# Fitting a helical minibinder to NHP2-like protein 1

This site on NHP2-like protein 1 posed a problem of mixed chemistry: a few hydrophobic side chains lay among charged residues, amides and exposed loop backbone. A binder had to cover the greasy patches while compensating polar groups for the water it displaced.

Target sequence: MASSKIRQNTCIRREDSNTSSIMSETEVNPKAYPLADATLSKTILDLVQQASNYKQLRKGANESTKTLNRGISEFIVMAADAEPLEIILHLPLLCEDKNVPYVFVRSKQALGRACGVSRPIIATSVTIKEGSQLKPQIQSVQMAIERLLV

Starting binder: DEVIRELRKFEKNPMFRESVKKLVELVKKAEKSREELIMLMYEARKEFREVKREGSEEEVKLSKEMMKIIKKYRKEQLEKFANQ

Modelled complex:
Amino acid sequence: MASSKIRQNTCIRREDSNTSSIMSETEVNPKAYPLADATLSKTILDLVQQASNYKQLRKGANESTKTLNRGISEFIVMAADAEPLEIILHLPLLCEDKNVPYVFVRSKQALGRACGVSRPIIATSVTIKEGSQLKPQIQSVQMAIERLLV
Amino acid sequence: DEVIRELRKFEKNPMFRESVKKLVELVKKAEKSREELIMLMYEARKEFREVKREGSEEEVKLSKEMMKIIKKYRKEQLEKFANQ
Repeated sequence: MASSKIRQNTCIRREDSNTSSIMSETEVNPKAYPLADATLSKTILDLVQQASNYKQLRKGANESTKTLNRGISEFIVMAADAEPLEIILHLPLLCEDKNVPYVFVRSKQALGRACGVSRPIIATSVTIKEGSQLKPQIQSVQMAIERLLV
Repeated sequence: DEVIRELRKFEKNPMFRESVKKLVELVKKAEKSREELIMLMYEARKEFREVKREGSEEEVKLSKEMMKIIKKYRKEQLEKFANQ
């Protein structure tokens, strides 16, 4: 990463569009809680992609709701930039009722790419599969989510 | 102490006897350790997720009561850790 150097523009704090604006423009709806940081988001999105490959993934807010009601969800991933966010806010409540870990990532585009589709995805559910090779990674993500809720 | 007494009320139900023993041990460790508090929450959700999937209506209701107790304890413990 270029050091940015703050451009040594000591009196001009937001000249370059990329470095400063990334920090300034990452405003996230406070209702998108908990929000994964960049490192955890990458881990979550990689696991979502693997879950898709192992057929342990359901895509979409309606499908995610169904998996929660059926009791087959390991955890739920949502996008903080869903517009309006309110269309997925029933999911955190349902997850708490069903004791399912849940987390937001910043970008519905990134979540869609992880799901293997070219459209944005605002919610996904990683589902239970007996004997899954992903169980250790799922448990690790579930623990990491608990750390965010602390 | 209070949380342990509250949780032990559920030991009378055979369905929860082992779960309560496990959670009480984790509560004791969580008194001194943020990492053990995280483990308590992970294990509680895991235990009671199974009840939601396979349990009777009464078992589901009781698991919700226990989860409320544990979530209140987590909030109190986080406040204690913040004061250290």

The 84-residue binder faced the target with helices 3 and 4. Each design below mutated the baseline, meaning the best binder up to that point. All structures and binding effects were computed, and none was tested experimentally.

## 1. F48S

With F48S, predicted binding improved. The phenylalanine on helix 3 had only grazed target N99, whereas serine sat against it and formed a hydrogen bond. A polar partner probably suited this loop asparagine better. Although salt bridges to target D97 were lost elsewhere, this design became the baseline.

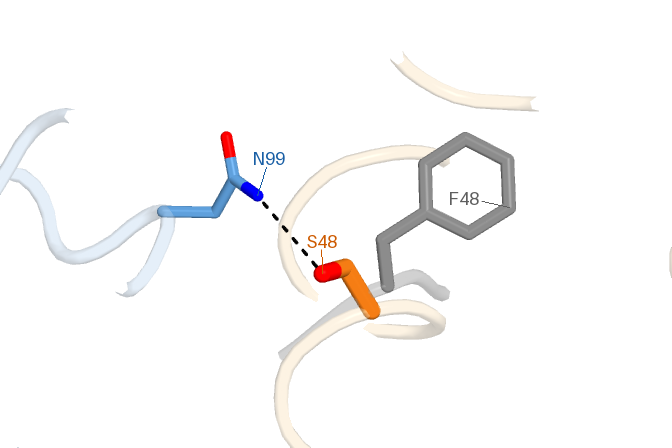
F48S beside target N99, with the old side chain gray, the new one orange and target residues blue. Throughout, dashed lines are the polar contacts of just the one model drawn; only those that persist from model to model count as bonds in the text.

## 2. R49T

R49T was tried, and modeled binding dropped sharply. The helix 3 arginine had hydrogen-bonded to the backbone of target N99 and rested against N99 and V100. Threonine made only glancing contacts, apparently too short to hold the loop.

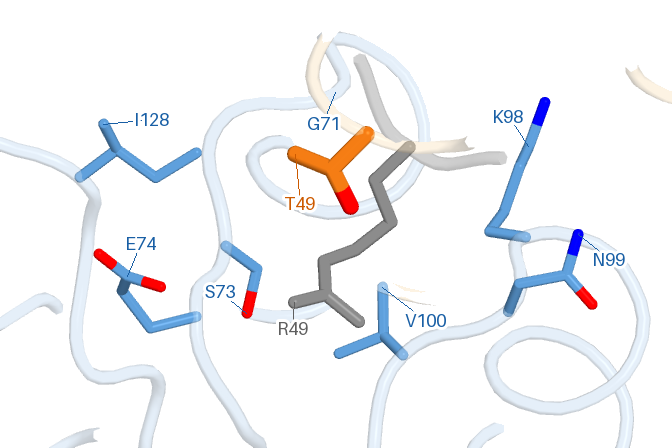
R49T with target residues including G71, N99, V100 and I128.

## 3. Y42R/M67Q/L78K

With Y42R/M67Q/L78K, binding was likely to be much poorer. Binder position 42 lost target Q139 and Q142, and position 67 on helix 4 loosened against target N99. Binder K78 gained a hydrogen bond to the backbone of target L149, but the combination obscured each mutation's share.

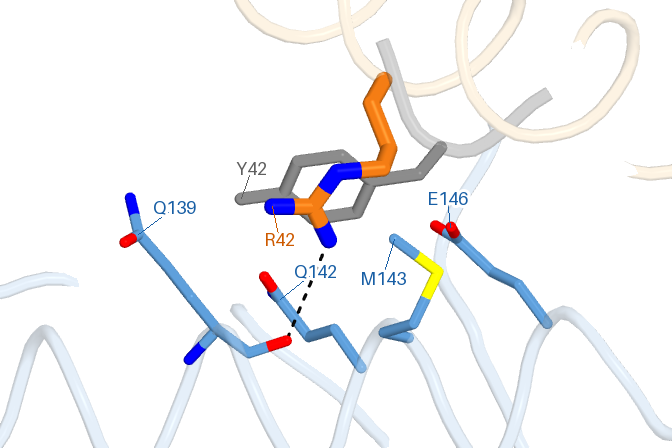
Y42R with target Q139, Q142, M143 and E146.

## 4. E35P/M41F/R74L

Carrying E35P/M41F/R74L, the binder was predicted to bind far less readily. Binder E35 and R74 had formed salt bridges with target R147 and E146, respectively, and binder M41 had leaned on that same glutamate. The variant could not be placed reliably, so lost charge pairs and a proline disturbing helix 3 were only possible causes.

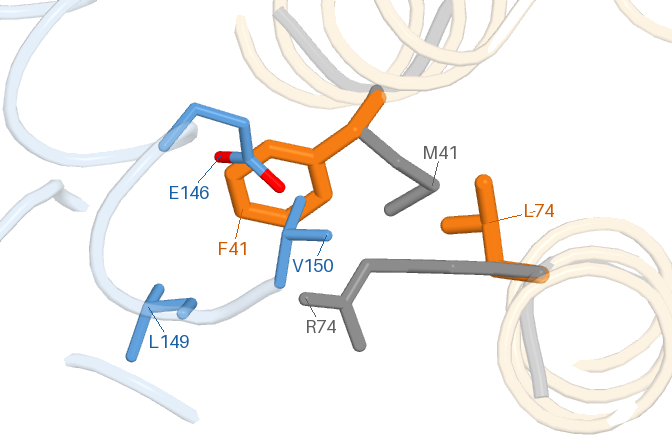
M41F and R74L laid onto the earlier pose, beside target E146, L149 and V150.

## 5. I38A

Under I38A, the modeled interface became stronger. Alanine on helix 3 gave up target M143 but kept E146, R147 and V150, while binder E35 and L37 settled against target R147 and V150, respectively. The smaller side chain may have let the helices fit together more comfortably. I38A joined the baseline.

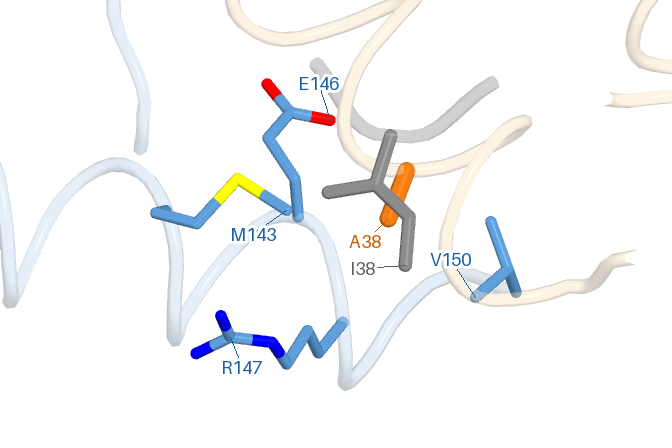
I38A with target M143, E146, R147 and V150.

## 6. A38V/R53N/K71H

What happened with A38V/R53N/K71H was that predicted binding went down steeply. Valine kept alanine's partners, and binder position 53 traded target I128 for a hydrogen bond to the backbone of target G71. On helix 4, histidine lost lysine's salt bridge to target E96 and its hydrogen bonds to E96 and N99, a plausible but unisolated cost.

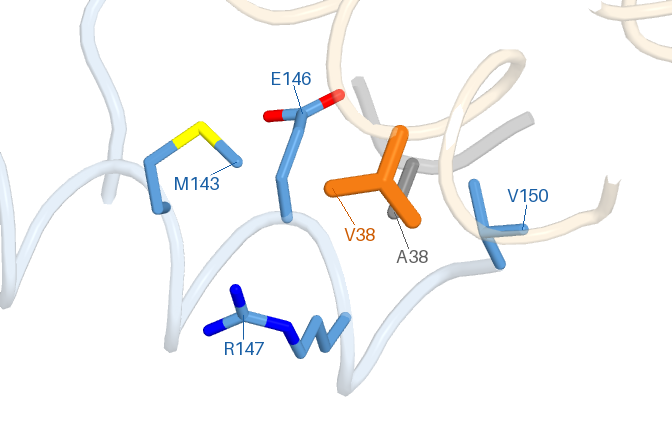
A38V with target M143, E146, R147 and V150.

## 7. Y42R

As for Y42R alone, predicted binding suffered. Tyrosine had covered Q142 and M143 on the target helix, while arginine retained only M143. The broad aromatic ring probably made a better lid for this patch than a flexible, charged chain.

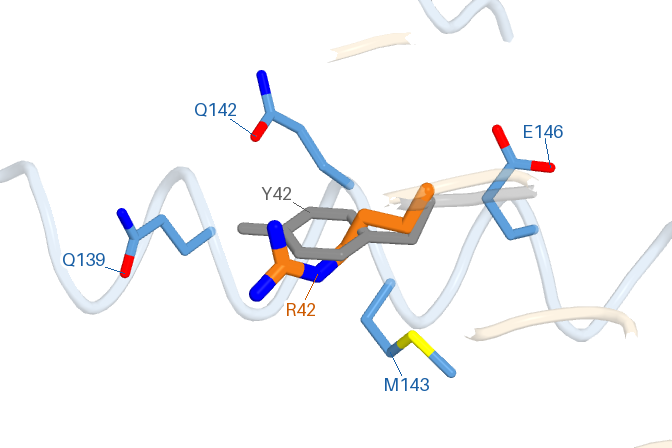
Y42R beside target Q139, Q142, M143 and E146.

## 8. R45M/K71D/A82E

When R45M/K71D/A82E was tried, computed binding fell a long way. Binder R45 and K71 had both paired with target E96, and R45 also with target E146. Those salt bridges vanished and the pose shifted, leaving methionine against target Y33 and P92. Removing positive charge opposite acidic residues may have contributed. Binder position 82 had no lasting contact in either form.

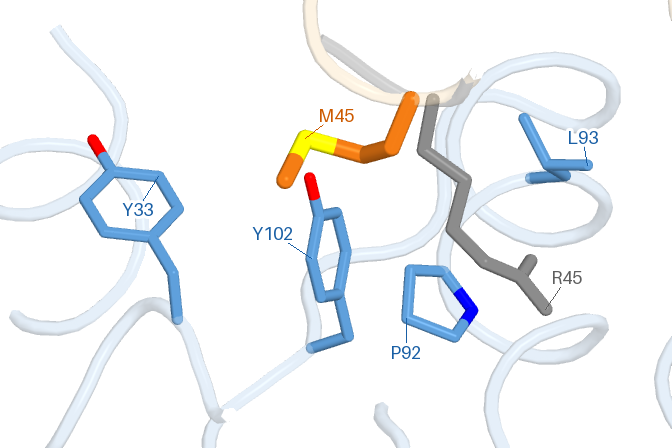
R45M with target Y33, P92, L93 and Y102, the old binder laid onto the new pose.

## 9. R45H

With R45H made, binding was likely to be comparable. Histidine lost the salt bridges to target E96 and E146, but stayed against target N99 and hydrogen-bonded to E146. Binder R74 picked up a bridge to E96, perhaps compensating. The baseline kept arginine.

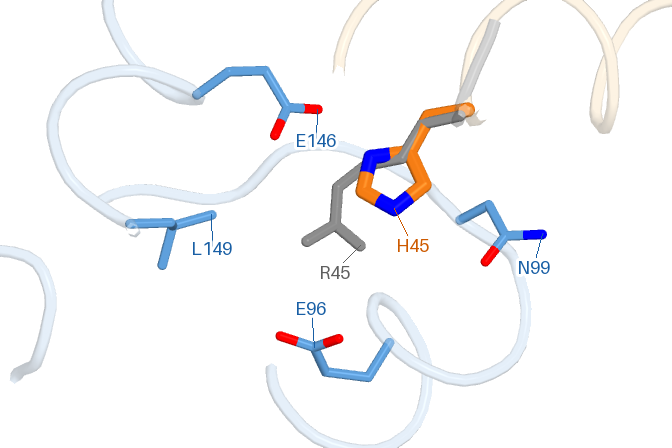
R45H with target E96, N99, E146 and L149.

## 10. D1N/M41H/K52F

Given D1N/M41H/K52F, the binder was expected to bind more readily. On helix 3, histidine turned methionine's faint contact with target E146 into close packing and a hydrogen bond. Binder K52 had sat near the like-charged target K98; phenylalanine removed that apparent repulsion and lay against target G71 and K98. Binder position 1 made no stable contact before or after. No single mutation could be credited, and all three entered the baseline.

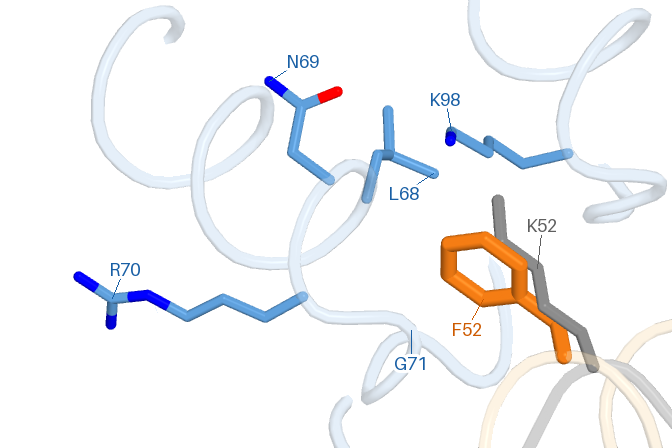
K52F with target L68, N69, R70, G71 and K98.

## 11. L37E

Under L37E, the predicted interface weakened. Leucine on helix 3 had merely brushed target V150, and glutamate found no steady partner. Neighboring binder A38 also lost target R147 and V150, suggesting that a charge here unsettled the nearby packing.

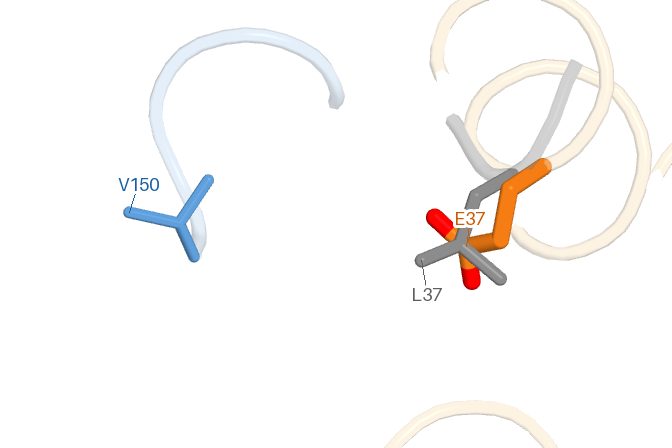
L37E beside target V150.

## 12. S48Q

With S48Q, modeled binding stayed put. Glutamine rested less closely on target N99 but preserved the hydrogen bond, which apparently mattered more than serine's small size. The baseline retained serine.

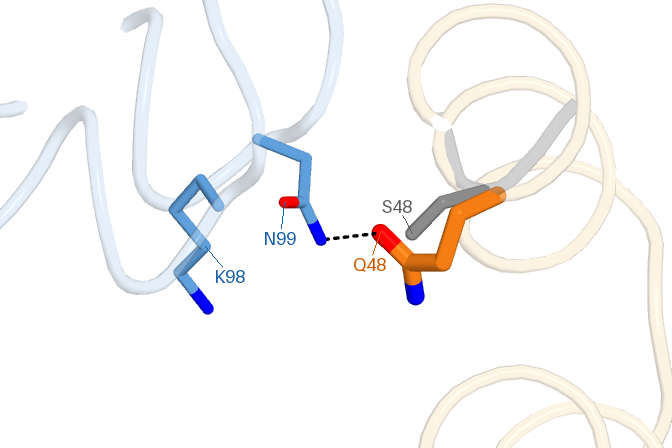
S48Q with target K98 and N99.

## 13. K71R

In the case of K71R, predicted binding was essentially unaffected. Arginine kept lysine's hydrogen bonds to target N99 and the E96 backbone, and added a salt bridge to E96 without evident benefit. Either long, basic donor seemed to serve, and lysine stayed.

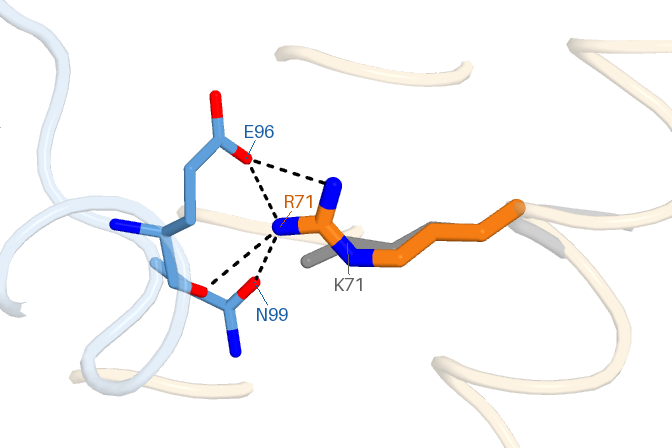
K71R with target E96 and N99.

## 14. E35Y/M67Q/R74M

E35Y/M67Q/R74M was tried, and binding dropped heavily in the model. Tyrosine still lay against target R147 but could not replace glutamate's salt bridge. Binder position 67 again loosened from target N99, while position 74 exchanged one marginal contact for another. Either of the first two losses could have mattered.

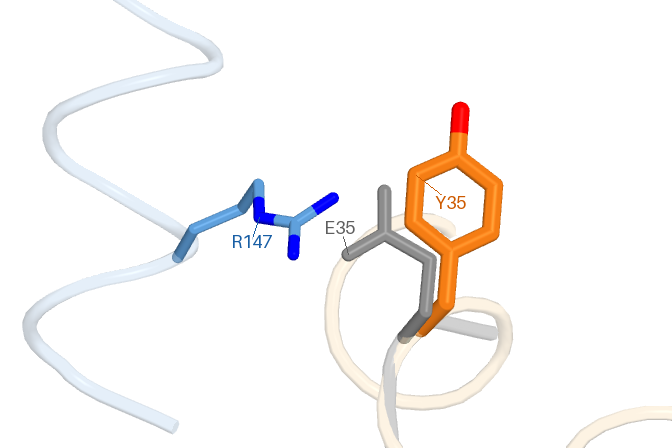
E35Y beside target R147, the old binder laid onto the new pose.

## 15. R45Y

Once R45Y was made, binding was likely to be far poorer. Tyrosine touched target N99 and P101 and hydrogen-bonded to the backbone of target Q142, but lost the bridge to target E146, which binder Y42 also stopped covering. Since histidine had been tolerated, greater ring bulk or the missing E146 bond seemed a better explanation than charge alone.

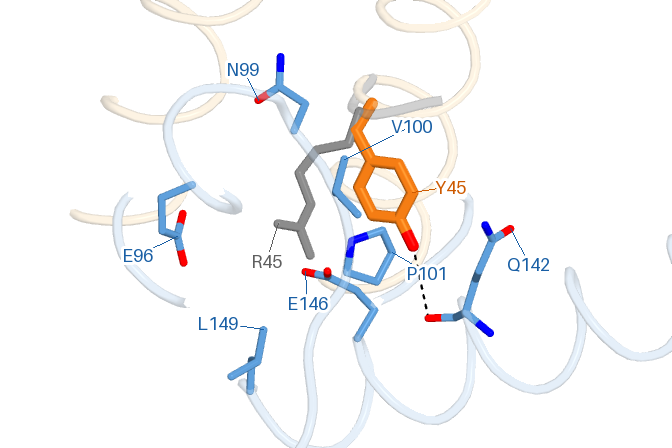
R45Y with target residues including N99, P101, Q142 and E146.

## 16. R53K

Bearing R53K, the binder was predicted to bind much as before. Arginine on helix 3 had rested on target G71 and I128, whereas lysine only skimmed these and target E130. Close packing here appeared dispensable, and the baseline was unchanged.

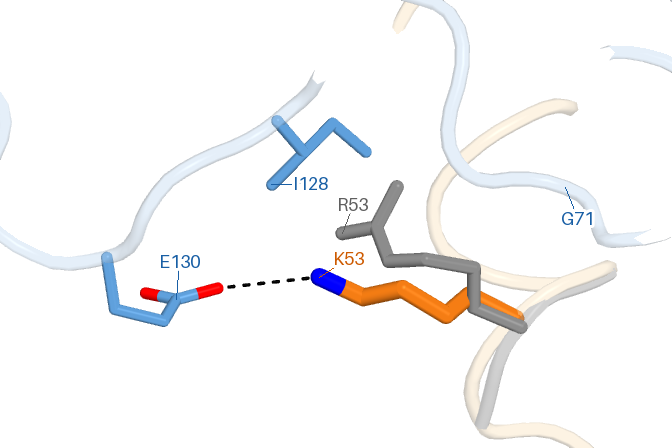
R53K with target G71, I128 and E130.

## What the target wants from a binder

The best binder was design 10, which carried D1N/I38A/M41H/F48S/K52F. It ranked far above the start in predicted binding, with a confidently modeled interface.

Final binder: NEVIRELRKFEKNPMFRESVKKLVELVKKAEKSREELAMLHYEARKESREVFREGSEEEVKLSKEMMKIIKKYRKEQLEKFANQ

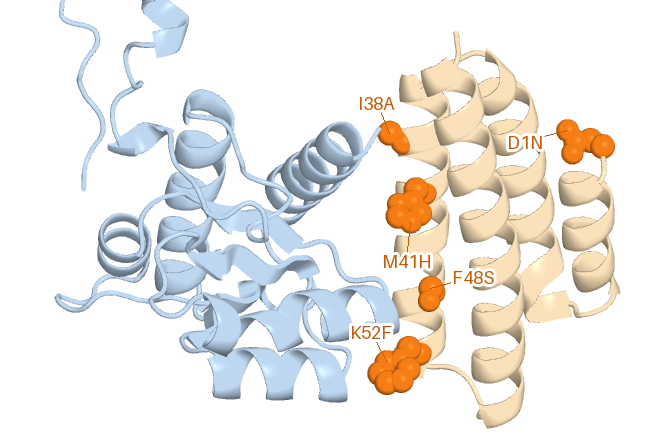
The final complex, with the target pale blue, the binder pale orange and side chains that differ from the start as orange spheres.

Binder helix 3 carried most of the interface. Against the target's Q142 to V150 stretch, the predictions favored a small residue at binder position 38, an aromatic ring at 42, and arginine or histidine at 45 to bond with target E146. Binder E35 and H41 added polar partners, and M39 and L78 hydrophobic cover, though none was tested alone.

Around target N99, the predictions favored a hydrogen-bonding side chain at binder position 48, arginine's reach at 49, and lysine or arginine at 71. Binder M67 and F52 supplied nonpolar packing, with support only from combined mutations.

The predictions argued against glutamate at binder position 37, arginine at 42, tyrosine at 45, phenylalanine at 48 and threonine at 49, and against stripping the target's charged residues of several partners at once.